Biochemist: The target is a FeoA-like domain protein from Erysipelotrichaceae: MPLTLADVGKAYTIVRITGKDEVRTHLRNLGFVENGIVSIVSSINGNLIVEVKDCRMAMNESLARRIMV

The starting nanobody, numbered sequentially along its chain, is: QVQLVESGGGSVQAGGSLRLSCAASGNTSRISTMGWFRQGPGKEREGVASILRFDGRTYYTDSVKGRFTISQDNAKNTIYLQMNSLKPEDTAMYFCAGSRMIILSADPREFYDYWGRGTQVTVSS

Backbone model:
């Protein structure tokens, strides 16, 4: 499922990153990789704070939909 | 403490160009994302452009893509906004902003920790 449908505060395993190669490469360089662990710290007006590898990042729903868990 | 000081605002005719600067000072080592916001008369403050300090990746709102360019000079702790092909609807107070988080889009103002006082940009038709 897209990360945008995931529960806040739960850890998920990344199955796949979707989208254009440039977007996929950017997310992979930030630590969003297959079999990596991601969680949602909070969600505000469709913007998510996510955590991967002990690093917190903010992203919109459009980008978060690319992360399949 | 972080201070953000904008400069380069002014008046210009439609089709003209302006370059905004924002100098960051103080404890800036914790800033991961910098960006520009604007607020027009009677409107909410909206994101314009942002840049990730560690790799220089940029994000833009759709209304400025192809016309505006954000850039950085990390040696000077400064970001710039080159504004080309200006339109009357670009008239606004422009604010520099900084965040301790990596922010992967131009617009969630809720995630910015530090704000400048703003610089006025006025575009006449």
């Amino acid at each position: 499922m897209p990360l945008t449908l995931a529960d806040v505060g739960k850890a998920y395993t990344i199955v796949r990153i979707t989208g254009k190669d440039e977007v996929r490469t950017h997310l992979r360089n930030l630590g969003f990789v297959e079999n990596g662990i991601v969680s949602i710290v909070s969600s505000i007006n469709g913007n998510l704070i996510v955590e991967v590898k002990d690093c917190r990042m903010a992203m919109n729903e459009s980008l978060a939909r690319r992360i399949m868990v | 403490q972080v201070q953000l000081v904008e400069s380069g605002g002014g008046s210009v005719q439609a089709g003209g160009s302006l370059r905004l600067s924002c100098a960051a000072s103080g404890n800036t080592s914790r800033i991961s994302t910098m960006g520009w916001f604007r607020q027009g008369p009677g409107k909410e403050r909206e994101g314009v452009a942002s840049i990730l300090r560690f790799d220089g990746r940029t994000y833009y709102t759709d209304s400025v893509k192809g016309r505006f360019t954000i850039s950085q000079d990390n040696a000077k702790n400064t970001i710039y906004l080159q504004m080309n092909s200006l339109k009357p609807e670009d008239t606004a107070m422009y604010f520099c902003a900084g965040s301790r988080m990596i922010i992967l889009s131009a617009d969630p103002r809720e995630f910015y920790d530090y704000w400048g006082r703003g610089t006025q940009v006025t575009v006449s038709s």

Where do they meet?

Structural biologist: Nothing here is measured; structures and outcomes alike are predictions. The nanobody's CDR2 faces the target helix bearing H26 and L30. Its CDR3 covers target strand residues N47, I49 and M57 to M59, with binder I102 and L104 hydrogen bonding backbone to backbone with target A58.

Biochemist: What does R57S+L104F do?

Structural biologist: Computed binding goes down. Binder R57 in CDR2 lay against target H26, and L104 against target L30, M59 and L63. The new design cannot be placed reliably, so neither substitution can be singled out.

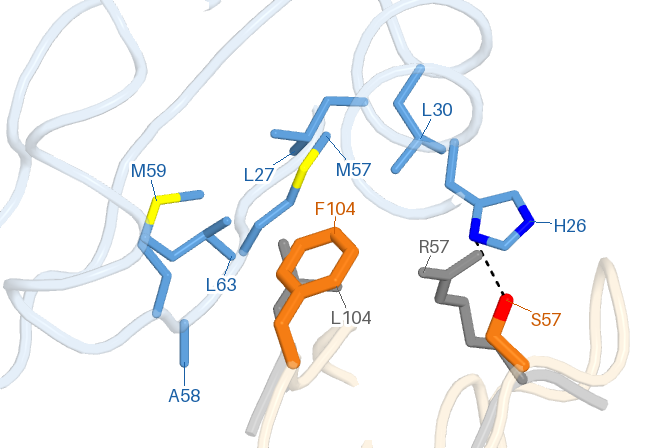
R57S+L104F near target H26, L30, M59 and L63, with old side chains gray, new ones orange and target residues blue. These views use one predicted model apiece and draw its polar contacts as dashes; a bond that most other predictions lack is treated as absent in the text.

Biochemist: And L104F alone?

Structural biologist: It is disfavored by the calculation, again without a dependable pose. Phenylalanine is hydrophobic like leucine, but its rigid ring may not fit among those target side chains.

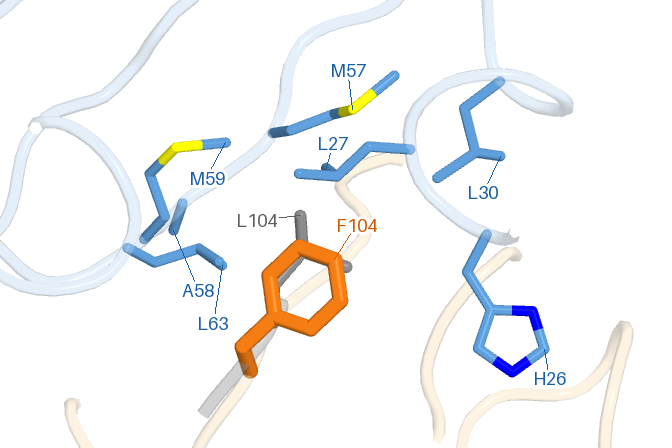
L104F near target L30, M59 and L63.

Biochemist: What about R57F+F111V?

Structural biologist: That is expected to be a much stronger binder, and becomes the baseline. The ring at 57 reaches target E22 and V23 as well as H26. In CDR3, valine keeps target I49 and A58 but gives up N47. Binder D55 gains a hydrogen bond to target H26, M101 reaches target M57, and L104 trades target L63 for F32. The credit belongs to the pair.

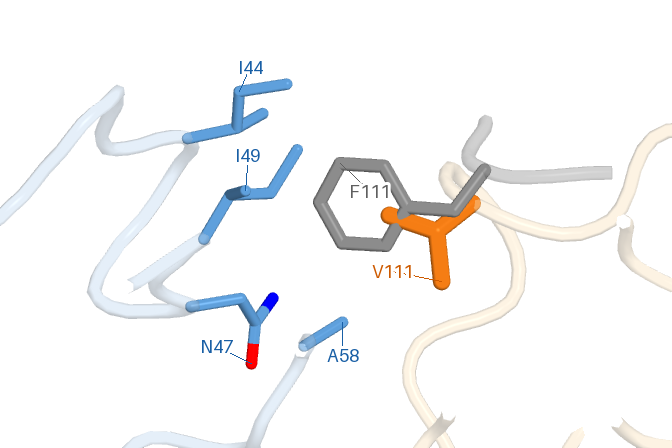
F111V near target I44, N47, I49 and A58.

Biochemist: How does F57H compare?

Structural biologist: Computed binding drops. Histidine retains only target H26, and binder L104 loses target F32. A smaller, more polar ring probably covers this helix less well.

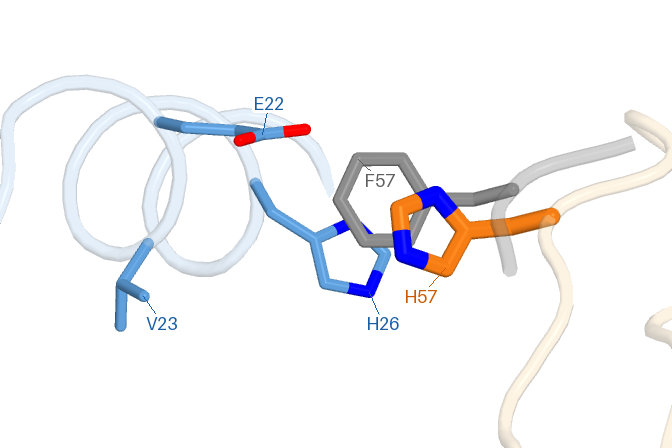
F57H near target E22, V23 and H26.

Biochemist: What happens with L52G+D107S?

Structural biologist: The pair is computed to be unfavorable. In CDR2, glycine gives up leucine's faint contact with target H26, and binder F54 leaves target L30. In CDR3, serine loses aspartate's hydrogen bond to target loop residue N60. Either substitution could be responsible.

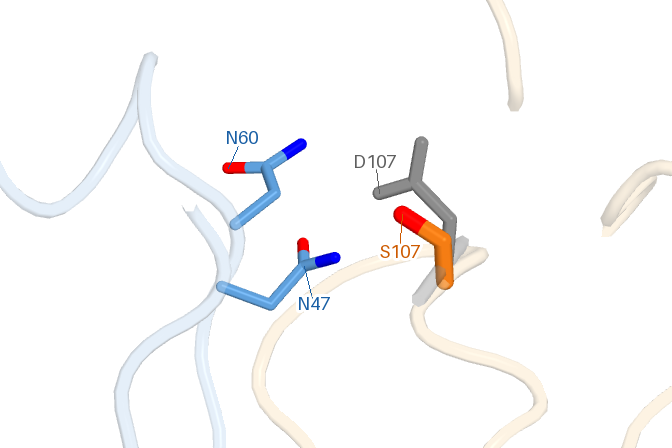
D107S near target N47 and N60.

Biochemist: And S105W, in CDR3?

Structural biologist: The calculation disfavors it. Serine rested on target N60 and hydrogen bonded to its backbone; tryptophan only grazes target M59 and N60. Binder D107 also loses its bond to N60, suggesting that the bulk disturbs the loop.

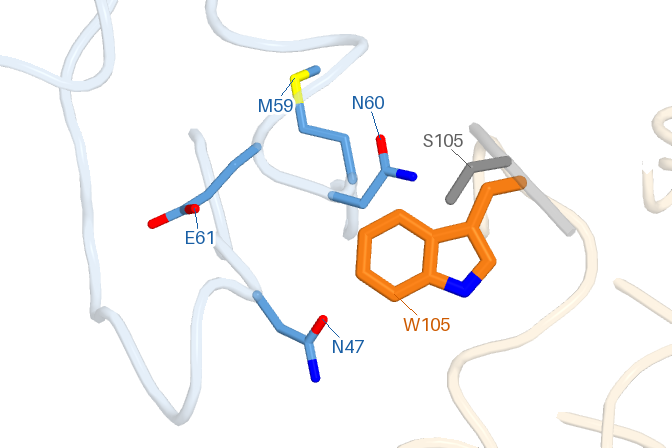
S105W near target M59 and N60.

Biochemist: What does M101T give?

Structural biologist: A weaker predicted binder. Methionine spans target I49, M57 and A58, whereas threonine touches only M57, probably for lack of reach.

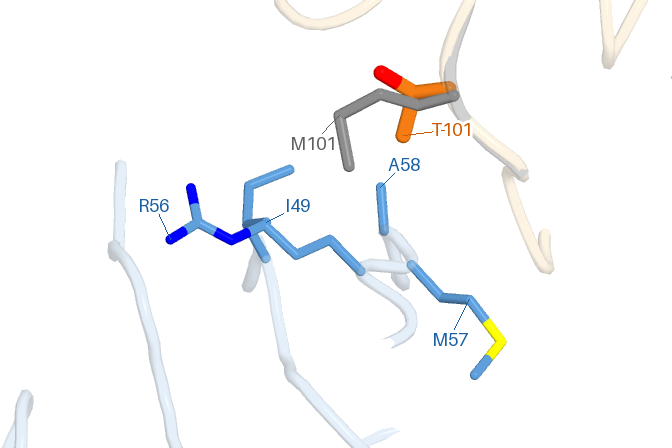
M101T near target I49, M57 and A58.

Biochemist: How about V111I?

Structural biologist: Computed binding is essentially unchanged, and valine stays. Isoleucine keeps target A58 but loses I49, so the extra carbon brings no evident benefit.

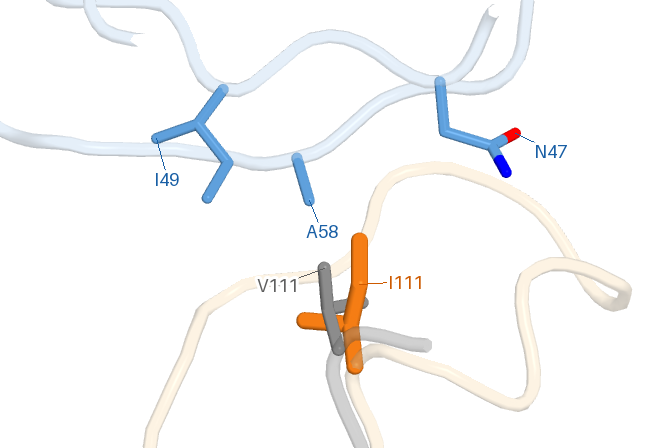
V111I near target I49 and A58.

Biochemist: And F57Y?

Structural biologist: It is computed to be unfavorable. Tyrosine keeps target V23 and H26 but loses E22, and binder D107's hydrogen bond to target N60 disappears. Together with histidine, this suggests the spot prefers a ring without polar atoms.

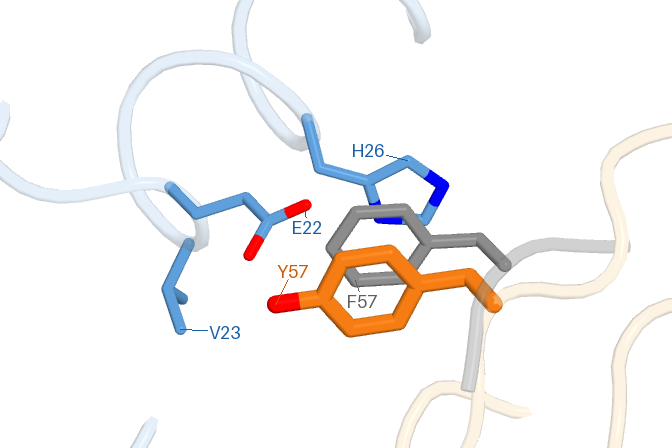
F57Y near target E22, V23 and H26.

Biochemist: What does S105G do?

Structural biologist: Computed binding goes up, making this the baseline. Glycine forfeits serine's hydrogen bond and only brushes target N60 and L63. However, binder L104 gains a backbone-to-backbone bond with N60, and P108 now contacts it too. Binder Y59 exchanges its bond to target H26 for packing on L63. Glycine's flexibility may let CDR3 settle closer.

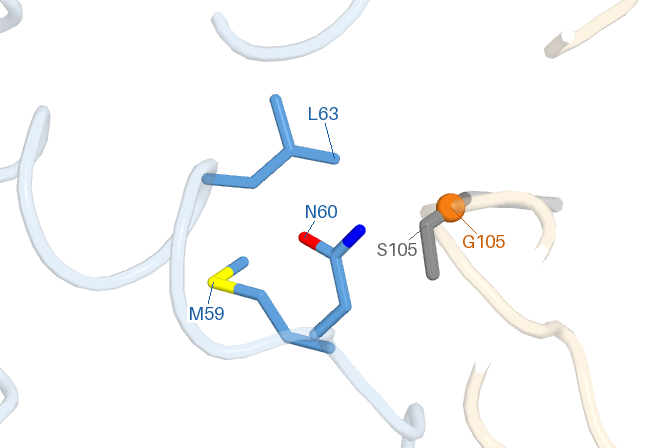
S105G near target M59, N60 and L63.

Biochemist: What about V111R?

Structural biologist: It is expected to be a weaker binder. Arginine adds target I49 to A58, but binder E110 loses target I44 and D107 stops packing on target N60. A long, charged side chain may sit poorly on this largely nonpolar patch.

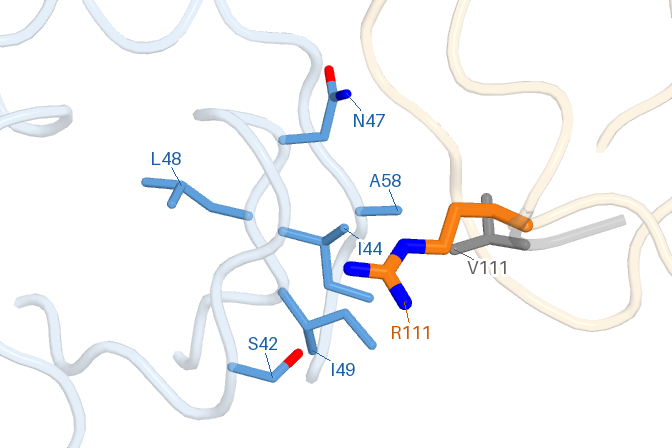
V111R near target I44, I49 and A58.

Biochemist: And L104N?

Structural biologist: Computed binding falls sharply. Asparagine keeps both backbone bonds and adds hydrogen bonds to target H26 and the A58 backbone, but leucine's packing on target L30, F32 and M59 is gone. Polar bonds apparently cannot replace that hydrophobic burial.

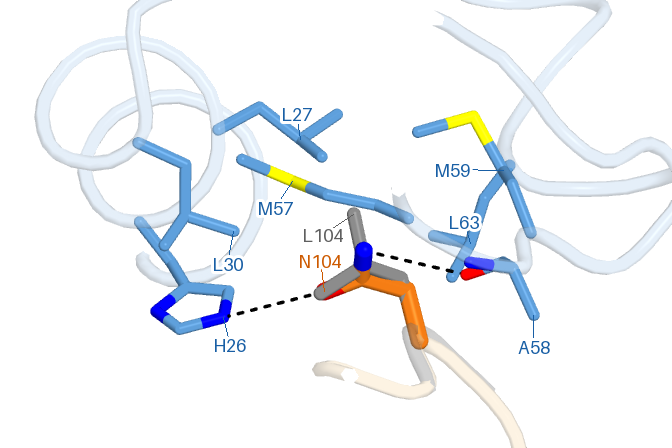
L104N near target H26, L30, A58 and M59.

Biochemist: How does D107N fare?

Structural biologist: The calculation disfavors it. Aspartate hydrogen bonded to target N60, while asparagine makes no lasting contact, and binder P108 also leaves N60. The charged carboxylate is plausibly the better acceptor.

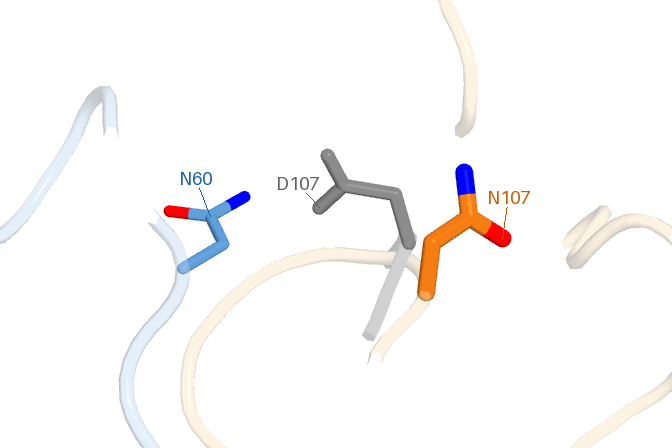
D107N near target N60.

Biochemist: What about I103L, also in CDR3?

Structural biologist: It is expected to be a far weaker binder. Both isomers touch target A58, so that contact does not explain it. Binder L104 loses target F32 and P108 loses target N60; perhaps isoleucine's beta branching holds the loop in shape.

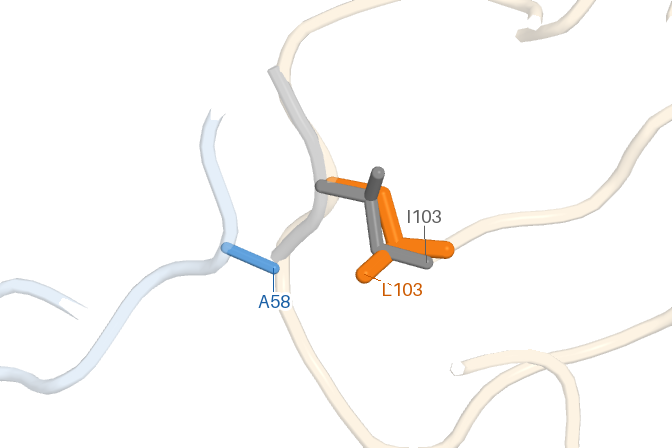
I103L near target A58.

Biochemist: And D55N, in CDR2?

Structural biologist: Predicted binding goes down. Aspartate's hydrogen bond to target H26 dwindles to a glancing contact. Binder Y59 bonds to H26 instead but leaves target V23. Histidine here seems to prefer a carboxylate partner.

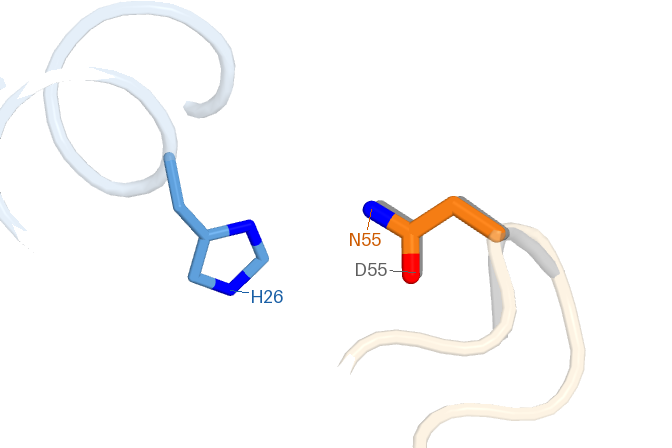
D55N near target H26.

Biochemist: What comes of P108I?

Structural biologist: It is favored by the calculation and is carried forward as the baseline. Proline touched target N47 and N60; isoleucine keeps both and adds A58 and M59. That wider coverage seems to outweigh binder Y59's lost packing on target V23 and D107's on N60.

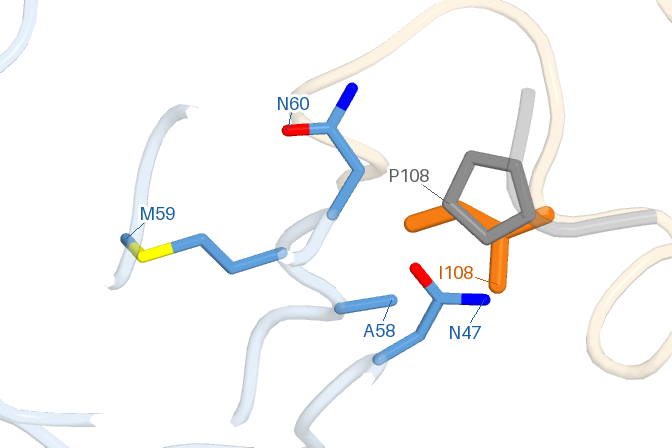
P108I near target N47, A58, M59 and N60.

Biochemist: How about M101F?

Structural biologist: Computed binding declines. Methionine now lies across target I49, R56 and M57, and phenylalanine keeps only I49. Given threonine's result too, this position seems to need both length and flexibility.

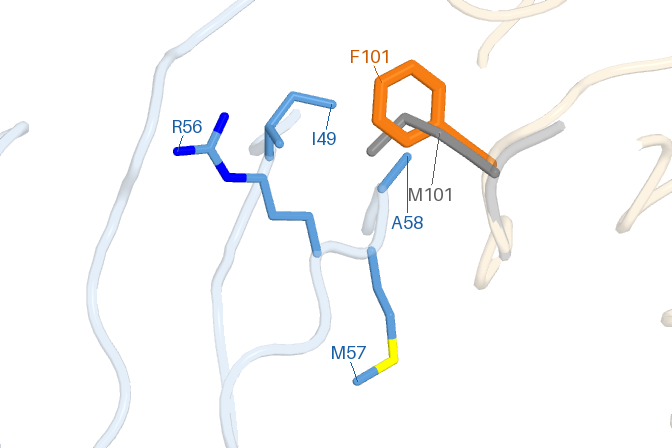
M101F near target I49, R56 and M57.

Biochemist: And Y59W+L104A?

Structural biologist: The pair is strongly disfavored by the calculation. Tryptophan adds target V23 to L63. Alanine keeps the backbone bonds and target M59 but loses L30 and F32. That echoes L104N, although tryptophan's share cannot be separated.

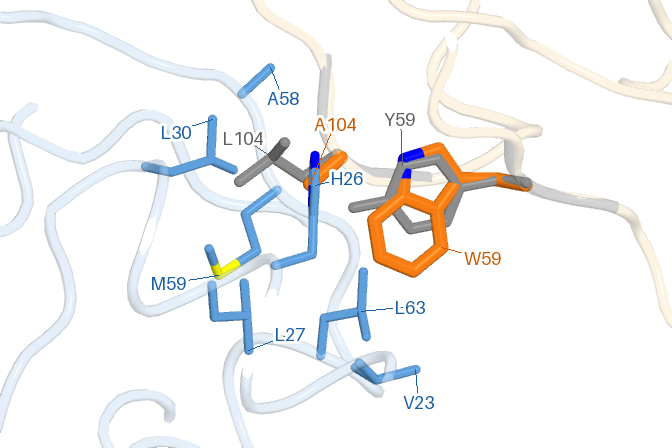
Y59W+L104A near target V23, L30, M59 and L63.

Biochemist: What does G105R do?

Structural biologist: It is computed to be highly unfavorable. Arginine makes a backbone hydrogen bond to target N60 and packs on L63, but binder Y59 loses L63 and I108 loses target A58 and M59. Like tryptophan, it probably displaces its neighbors.

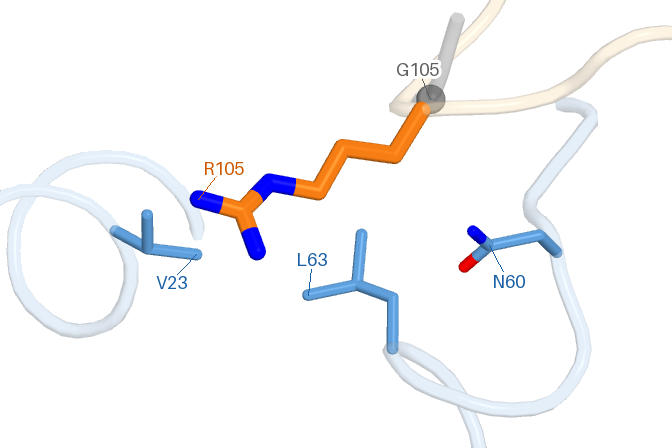
G105R near target V23, N60 and L63.

Biochemist: Which design is best overall?

Structural biologist: R57F+F111V+S105G+P108I, which has a confidently modelled interface and is expected to bind far more strongly than the start: QVQLVESGGGSVQAGGSLRLSCAASGNTSRISTMGWFRQGPGKEREGVASILRFDGFTYYTDSVKGRFTISQDNAKNTIYLQMNSLKPEDTAMYFCAGSRMIILGADIREVYDYWGRGTQVTVSS

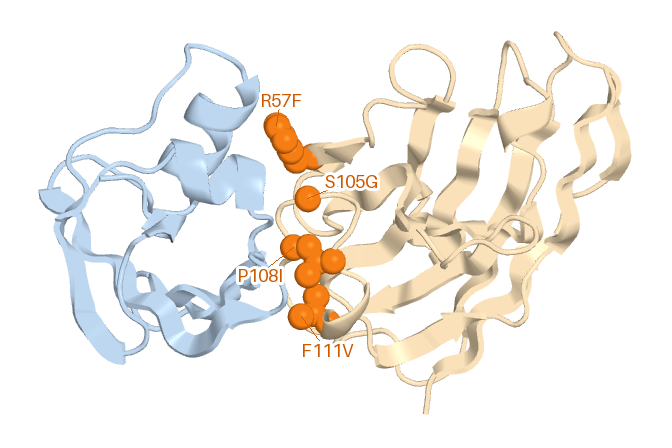
The final complex, with the target pale blue, the binder pale orange and side chains that differ from the start as orange spheres.

Biochemist: So what does this target want from a binder?

Structural biologist: The predictions favor a CDR3 that pairs its backbone with target A58 and N60 and sets leucine 104 against target L30, F32 and M59. Around it they favor methionine at binder position 101, isoleucine at 103 and 108, glycine at 105, and valine or isoleucine at 111. Phenylalanine at 57 covers the target helix, while aspartates at 55 and 107 suit target H26 and N60, though the latter contact is not prominent in the final model.

They disfavor aromatic or polar replacements at 104, bulk at 105, polar rings at 57, threonine or phenylalanine at 101, arginine at 111, amides replacing those aspartates, and even leucine at 103. An added contact seems to help only when the rest of the interface stays well seated.